# Two Helices Against a Beta-Barrel Surface

The target is an outer membrane protein beta-barrel domain-containing protein. Proteins of this kind fold into a barrel of beta strands in the outer membrane of bacteria.

Target sequence: MTKNKLFVLGVFAFCNTVFSQENAVVNYPQVKGYFAVLHPIVTVNRDETLYNFSDSYTVGFPTGINVLKNDRFGYSFEVVPFIKTVDGKDKVANVLFHPGLLFRYKHGFTFVSRLAFETGGRYGFTAVFNKVIVKSKDVSYFVATPLPVRFGNEHPPSIGVGIQFGATF

The binder is a minibinder of 63 residues whose contact surface comes from two helices, helix 1 and helix 2.

Starting design: SIKRIIAILIDFIEKNIELNRKFIEAYRKASDKKGKREVLKSFFRENVRMTRETVDKVAEELA

This is the structural model for those sequences.
Amino acid sequence: MTKNKLFVLGVFAFCNTVFSQENAVVNYPQVKGYFAVLHPIVTVNRDETLYNFSDSYTVGFPTGINVLKNDRFGYSFEVVPFIKTVDGKDKVANVLFHPGLLFRYKHGFTFVSRLAFETGGRYGFTAVFNKVIVKSKDVSYFVATPLPVRFGNEHPPSIGVGIQFGATF
Amino acid sequence: SIKRIIAILIDFIEKNIELNRKFIEAYRKASDKKGKREVLKSFFRENVRMTRETVDKVAEELA
Repeated sequence: MTKNKLFVLGVFAFCNTVFSQENAVVNYPQVKGYFAVLHPIVTVNRDETLYNFSDSYTVGFPTGINVLKNDRFGYSFEVVPFIKTVDGKDKVANVLFHPGLLFRYKHGFTFVSRLAFETGGRYGFTAVFNKVIVKSKDVSYFVATPLPVRFGNEHPPSIGVGIQFGATF
Repeated sequence: SIKRIIAILIDFIEKNIELNRKFIEAYRKASDKKGKREVLKSFFRENVRMTRETVDKVAEELA
């Protein structure tokens, strides 16, 4: 009989502990980091279509910090070093500074509007469509499609498309 | 403060560039496919570590 009262009290205490943890409010702002691999695919301007894998190969490693203000909105600060391979020689060919705004939607979809400033002299903006594909306790994995629009550096205005795979932590 | 956050982000940019330089050097020096794969894994691990450190600094400044 005494065991039954202790068992009920123990269950009640356990439930209150778990329930208290489940009642924790998500506190904003939240700061998250991410790392990704970006494969440019094609870039188009009025004169030509440039494929990433024809004369040279470029890959980027987007690395960034997201400050999430609430469930709908945040800020993003991203750096993308691009590594270019020409004739077997690799170098940091271009570094992109990519600050942006996060518009957060249901089901892990985020639209990202970014300004672009490149060490190679190009500038502009990038629309990014980001989708969380795997969600775990401490890490989320995502796929994204950036659509860079670029101007300057004595080249015609261009629009491109790439694919991006990464993790947020 | 905003000034401190900007300084943290500048430091993040500089560290990111240096990490990529070291990655390229190590990748070129690796002699076989297994070695190149290990260099890539190390690069990913170091990127995550550096970024998490920066996240912590920014979060502390916003607290």

The target site lies mostly on strands, and much of it is greasy. Val31, Val37, Ile65, Val67, Val79, Ile83, Val92 and Val95 offer aliphatic surface, Phe35, Phe77, Phe97 and Phe169 add aromatic rings, and Pro81 is nonpolar too. Phe61 sits in a loop. Polar character comes from Thr63 and from a charged pair, Asp90 and Lys91.

Structures and outcomes alike are computed, not measured: each effect rests on how a structure prediction model scores the interface. Whether any of these designs binds in reality is unknown. Each round tests one or two substitutions on the baseline, the best design so far. At the outset, the model cannot place the starting design on the target with any certainty.

## I13N

The first substitution, I13N, swaps a greasy helix 1 residue of the binder for a polar one. It is predicted to be harmless, ranking level with the start, so the baseline stays. Neither version has a trustworthy placement, so there are no contacts to explain the result.

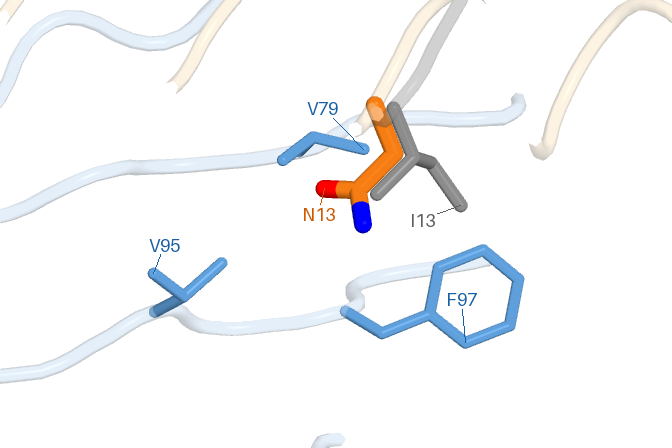
Close-up of I13N, with the old side chain in gray, the new one in orange, and target residues Val79, Val95 and Phe97 in blue. Dashes in these pictures mark polar contacts in a single prediction; a bond that most other predictions lack is treated as absent in the text.

## V48F

On helix 2 of the binder, V48F trades a small aliphatic side chain for a large aromatic one. The change makes no real difference to the ranking, and the baseline is kept. The placement is still unsettled, so this says little about whether the site has room for a ring here.

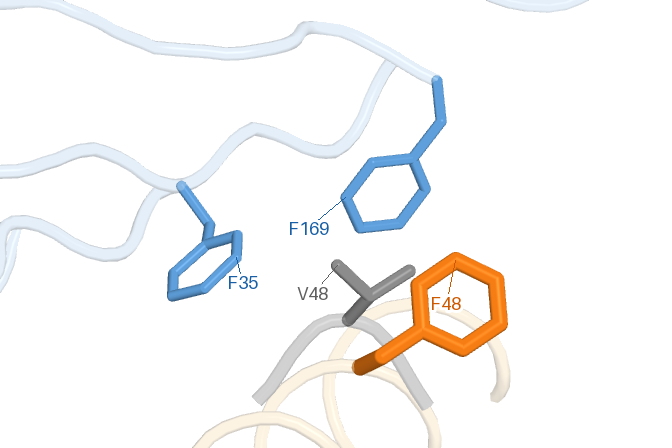
Close-up of V48F, with target residues Phe35 and Phe169.

## N16Q

N16Q lengthens a polar side chain on helix 1 while keeping its amide group. Predicted binding is essentially unchanged, and the baseline stands. The substitution is conservative, but with no dependable pose before or after, its role at the interface can't be read.

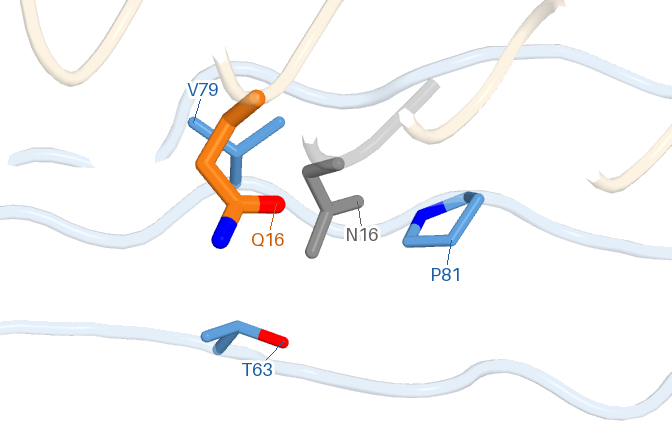
Close-up of N16Q, with target residues Thr63, Val79 and Pro81.

## F23V

F23V, also on helix 1, removes an aromatic ring and leaves a compact aliphatic side chain. It ranks about the same as the baseline, which is not replaced. Losing a ring can be costly when that ring is buried against a partner, but no reliable contact shows whether Phe23 is.

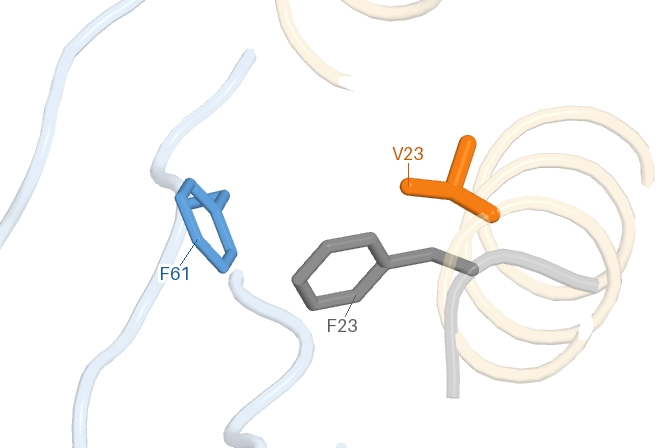
Close-up of F23V, with target residue Phe61.

## L9M and F43I

Two substitutions arrive together: L9M on helix 1 and F43I on helix 2. The pair is predicted to impair binding, so the baseline carries on unchanged. Both new side chains are still nonpolar, and the contacts are uncertain on either side of the change. The loss can't be assigned to one substitution or the other.

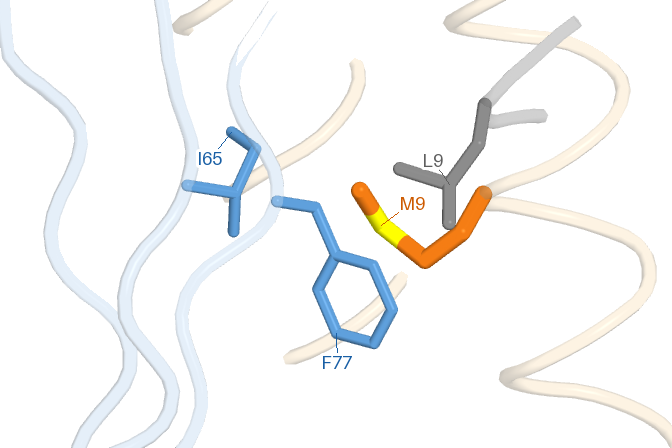
Close-up of L9M, with target residues Ile65 and Phe77.

## I24T and R52K

I24T puts a smaller, more polar residue on helix 1, while R52K exchanges one positive side chain for another on helix 2. Together they rank better, and the pair becomes the new baseline.

Contacts can now be read. Thr24 sits against the target's Ile83, Asp90 and Lys91, and Lys52 lies against Phe169. Threonine's mix of methyl and hydroxyl plausibly suits a spot that is part greasy and part charged, but the two substitutions are not separated, so neither earns the credit.

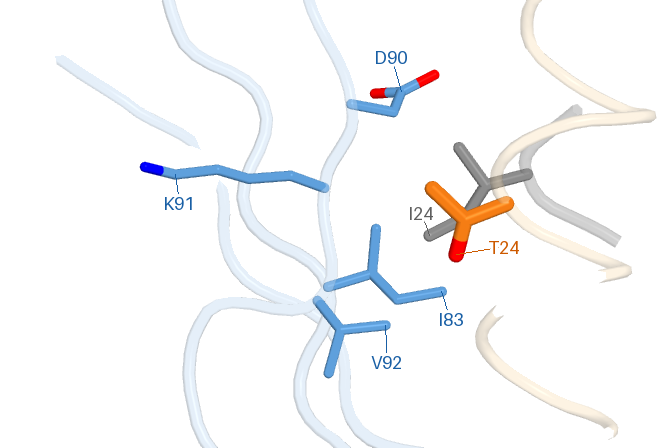
Close-up of I24T, with target residues Ile83, Asp90, Lys91 and Val92.

## I13S

I13S returns to position 13 of helix 1, this time with a small polar residue. It is predicted to improve binding by a large margin and becomes the baseline.

Ile13 had rested on the target's Val79 and Phe97. Ser13 makes only light contact with Phe77, Val79 and Phe97, while the neighboring Phe12 gains a contact with Phe77. One inference is that the smaller side chain lets the helix settle so that Phe12 does more of the work. The earlier asparagine was tried on a design without a clear placement, so the two results can't be compared directly.

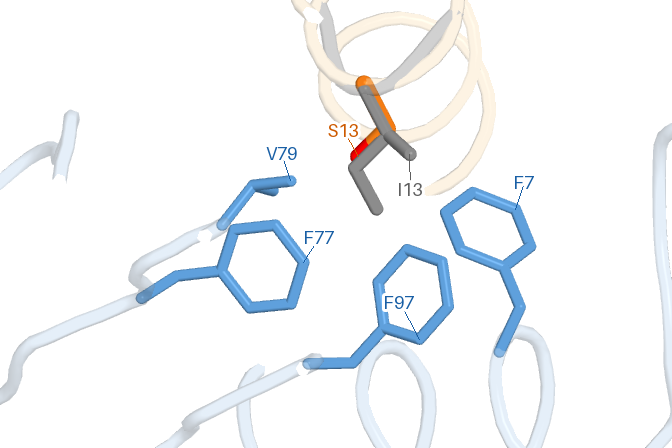
Close-up of I13S, with the old binder laid onto the new pose and target residues Phe7, Phe77, Val79 and Phe97.

## I6L and K52V

This round combines I6L on helix 1 with K52V on helix 2. The double change is predicted to be harmful, and strongly so; the baseline remains as it was.

Before it, Ile6 has no lasting contact with the target, while Lys52 covers Phe169. Afterward the model no longer settles on a placement. Valine is shorter than lysine and carries no charge, which makes K52V a reasonable suspect, but this round alone can't clear I6L.

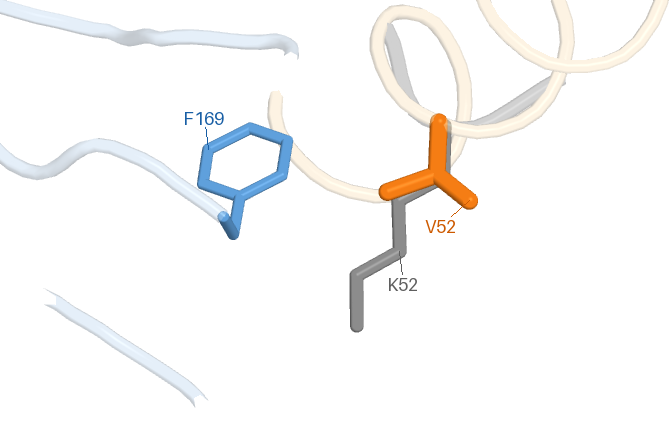
Close-up of K52V, with the variant laid onto the earlier design's pose and target residue Phe169.

## V48I

V48I adds one carbon to an aliphatic side chain on helix 2. The effect on predicted binding is negligible, and the baseline holds. Both valine and isoleucine lie against the target's Phe169, a natural nonpolar pairing. Elsewhere, the binder's Asn16 picks up Val79, Ile17 picks up Phe97 and Thr24 picks up Lys91, yet these extra contacts bring no clear gain.

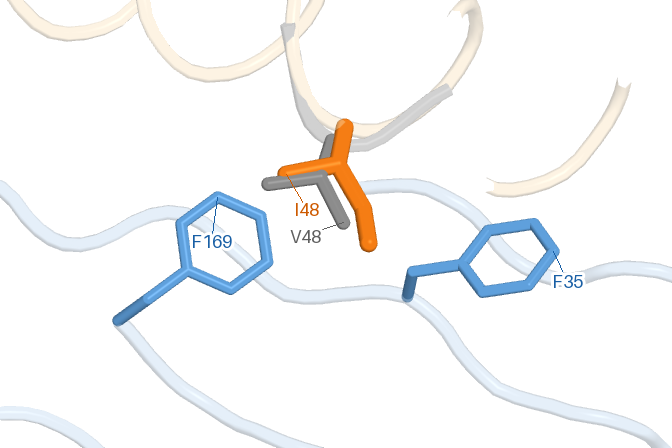
Close-up of V48I, with target residues Phe35 and Phe169.

## N20W

N20W places the bulkiest natural side chain on helix 1, where a modest polar one had been. It ranks far worse, and the baseline is retained.

Asn20 touches only Pro81 of the target. Trp20 reaches Phe61, Pro81 and Ile83, which looks like an improvement on paper. But the binder's Phe23 loses both Phe61 and Ile83, and Thr24 loses Ile83. New contacts from Asn16 to Val79, Ile17 to Phe97 and Leu62 to Pro29 don't make up for it. The likely reason is size: the tryptophan seems to crowd out neighbors that already served this surface.

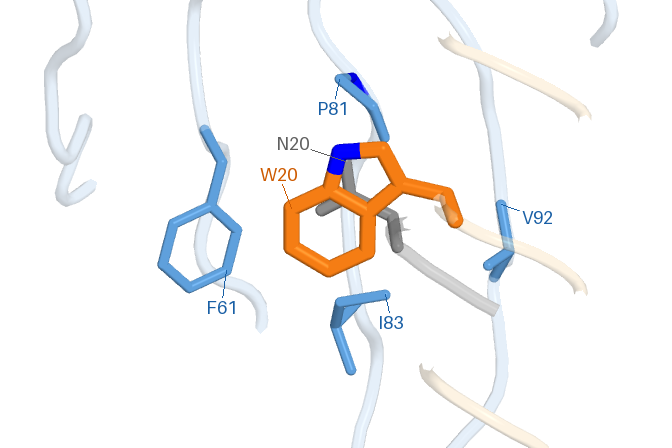
Close-up of N20W, with target residues Phe61, Pro81, Ile83 and Val92.

## R21Q

R21Q replaces a positively charged helix 1 residue with a neutral polar one. The substitution is predicted to be helpful, and it enters the baseline.

Arg21 and Gln21 both lie against the target's Val92, so the contact itself survives. Nearby, Ile17 gains Phe97, and Thr24 gains Lys91 but gives up Ile83. Since valine offers nothing to a charge, a neutral side chain may simply be the cheaper one to bury there. The contacts shift only modestly, so that reading is tentative.

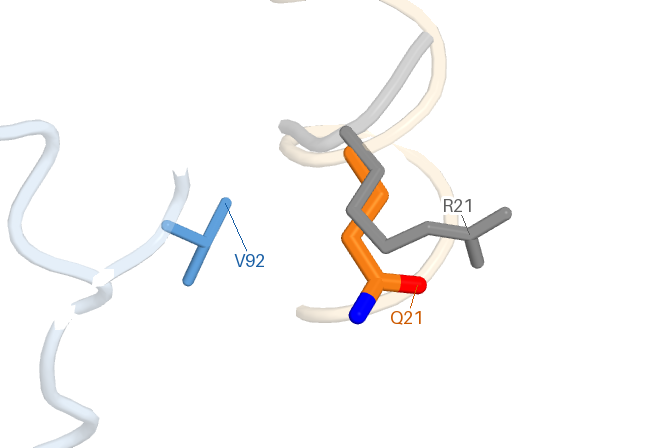
Close-up of R21Q, with target residue Val92.

## N16V

N16V turns a polar helix 1 position into an aliphatic one. It ranks better and is carried forward as the new baseline.

Asn16 only grazes the target's Thr63, Val79 and Pro81, whereas Val16 sits firmly against all three. Thr24 also regains Ile83. There are costs: Phe23 loses Phe61, Thr51 loses Thr63, and a hydrogen bond between the binder's Asn47 and the target's Thr63 disappears. The gain plausibly comes from matching a nonpolar side chain to Val79 and Pro81, something neither asparagine nor the glutamine tried earlier can offer.

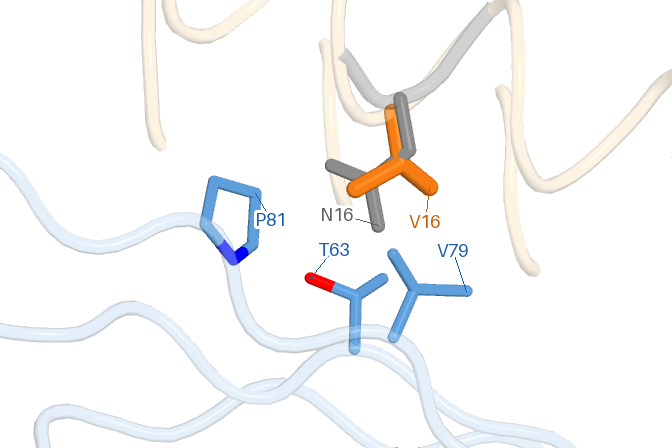
Close-up of N16V, with target residues Thr63, Val79 and Pro81.

## N20A and V48I

N20A shrinks position 20 on helix 1, and V48I accompanies it on helix 2. As a pair they are predicted to be neutral, so the baseline stays put.

Ala20 keeps the contact with the target's Pro81 that Asn20 had, and Ile48 stays on Phe169 just as Val48 did. Phe12 adds a contact with Val79. Proline's surface is nonpolar, so it is no surprise that a small alanine can stand in for asparagine here.

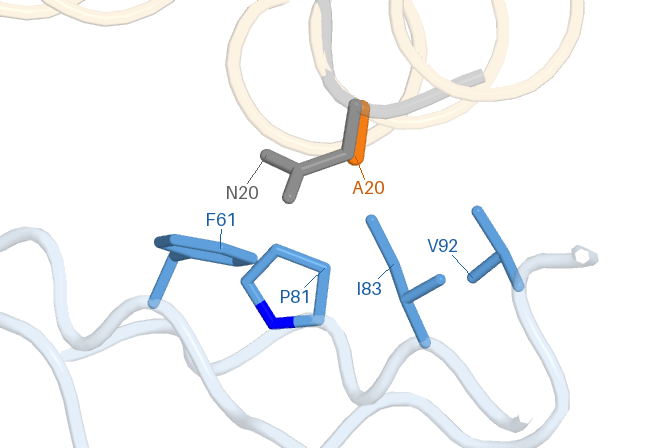
Close-up of N20A, with target residues Phe61, Pro81, Ile83 and Val92.

## N47T

N47T, on helix 2, exchanges an amide for a smaller side chain with a hydroxyl and a methyl. It ranks on a par with the baseline, which is not displaced. Either residue rests against the target's Phe35, and Phe23 of the binder recovers its contact with Phe61. That recovery earns no visible advantage.

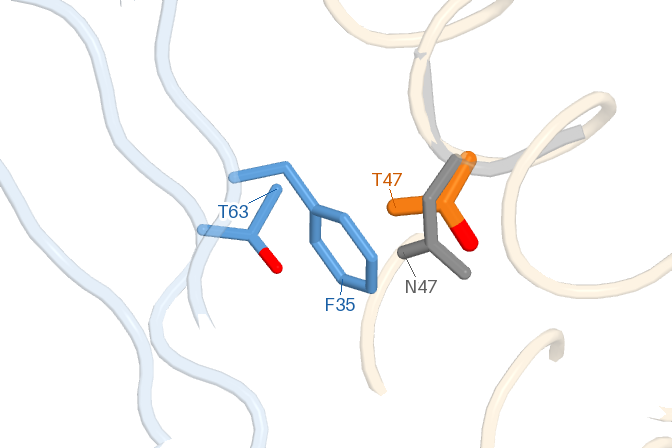
Close-up of N47T, with target residues Phe35 and Thr63.

## I6M

I6M replaces a branched aliphatic residue on helix 1 with a longer, more flexible one. It is predicted to be harmless, and the baseline continues. Neither Ile6 nor Met6 holds any lasting contact with the target, which fits the lack of effect.

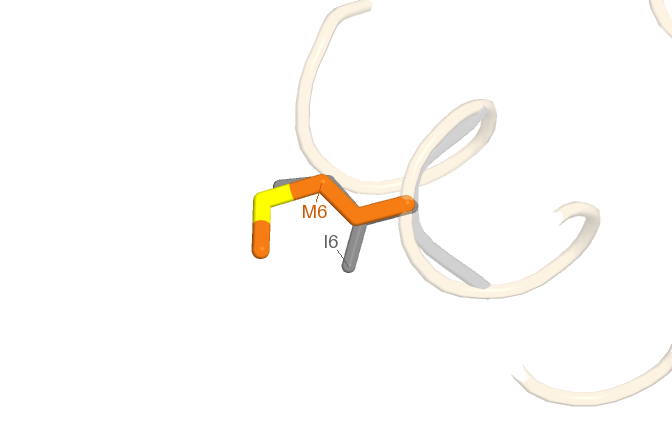
Close-up of I6M, where no target residue is close enough to be drawn.

## K52R

K52R, on helix 2, restores the arginine of the starting design at this position. Predicted binding hardly moves, and the baseline is kept. Lysine and arginine are both long and positively charged, and each lies across the target's Phe169, so the site appears to accept either.

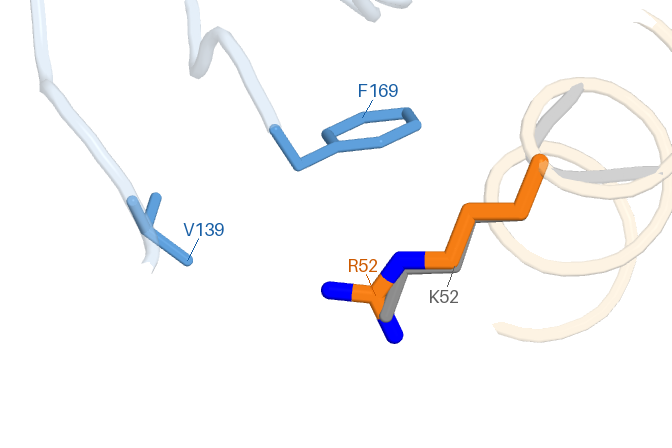
Close-up of K52R, with target residues Val139 and Phe169.

## V48I, by itself

V48I now appears without a partner on the current baseline. Once more the ranking is about level, and nothing is carried forward. Ile48 keeps the valine's place against the target's Phe169, and the extra carbon brings no new contact.

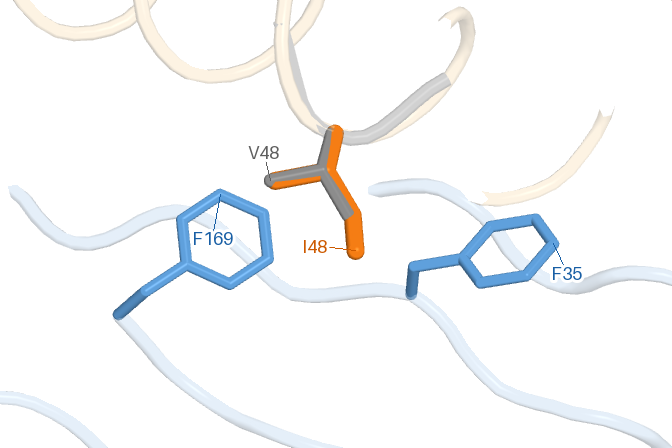
Close-up of V48I, with target residues Phe35 and Phe169.

## I2L and I10K

I2L reshapes an aliphatic side chain near the start of helix 1, and I10K introduces a positive charge farther along it. The combination is predicted to make little difference, leaving the baseline in place.

Neither isoleucine has a lasting contact beforehand. Leu2 then meets the target's Cys15 and Phe19, Lys10 meets Phe7, and Phe12 adds Val79. These contacts lie largely outside the main site, and they don't translate into a better ranking.

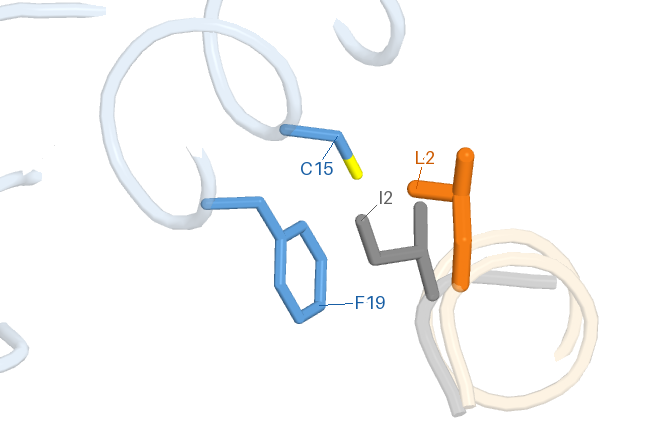
Close-up of I2L, with the old binder laid onto the new pose and target residues Cys15 and Phe19.

## N47I

N47I makes position 47 of helix 2 fully nonpolar. It ranks about the same, so the baseline is unchanged.

Ile47 keeps the target's Phe35 and adds Thr63. Phe23 gains Phe61 and Thr51 gains Thr63, while Thr24 loses Asp90. With contacts both won and lost, the contact pattern gives no clear reason to prefer isoleucine over asparagine.

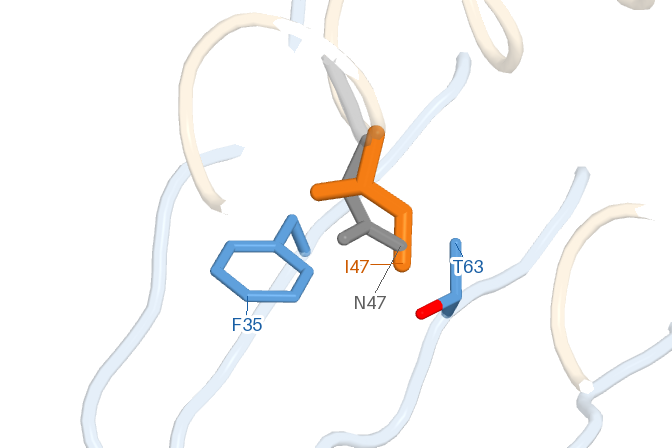
Close-up of N47I, with target residues Phe35 and Thr63.

## The design that comes out on top

The best-ranked design is the baseline set by N16V. It combines I24T, R52K, I13S, R21Q and N16V, and it ranks far better than the start, with a placement the model now predicts confidently.

Final design: SIKRIIAILIDFSEKVIELNQKFTEAYRKASDKKGKREVLKSFFRENVRMTKETVDKVAEELA

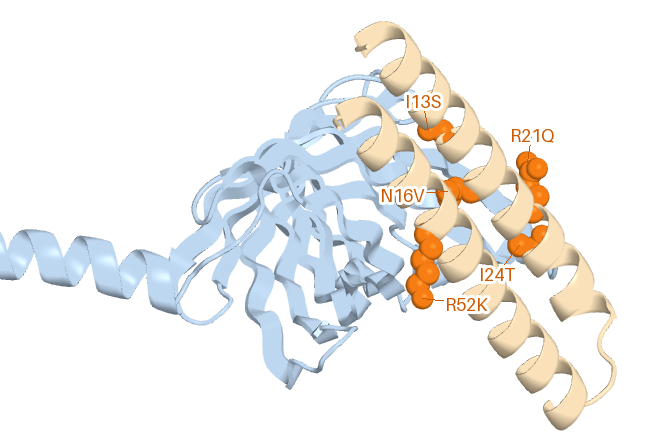
The whole final complex, with the target in pale blue, the binder in pale orange, and the side chains that differ from the start as orange spheres.

## What this target wants from a binder

The predictions favor two helices that lay a mostly nonpolar face across the strands. On helix 1, Leu9 and Phe12 cover the target's Phe77, with Phe12 also reaching Thr63, Gly64 and Ile65. Val16 sits on Thr63, Val79 and Pro81, and Ile17 on Val95 and Phe97. On helix 2, Phe43 and Phe44 meet Phe35 and Phe61, Val55, Val58 and Ala59 line Val31, and Leu62 meets Val67.

Position 16 favors a compact aliphatic side chain. Position 13 favors a small one, at least over isoleucine. Position 20 tolerates asparagine, and apparently alanine, but not the bulk of tryptophan. Position 21 does better neutral than positively charged against Val92. Threonine at 24 fits the mixed surface of Ile83, Asp90 and Lys91, though its benefit was never separated from that of R52K.

Near Phe169, position 52 accepts lysine or arginine. Valine there is best avoided, with the caution that it was tried only alongside I6L. Position 48 takes valine or isoleucine equally well, and position 47 is similarly forgiving. Leu9 and Phe43 are probably worth keeping as a pair, since changing both together ranks worse.

The broader lesson is that more contacts do not guarantee a better predicted interface. The predictions favor side chains that match the local surface in size and polarity without pushing good neighbors aside.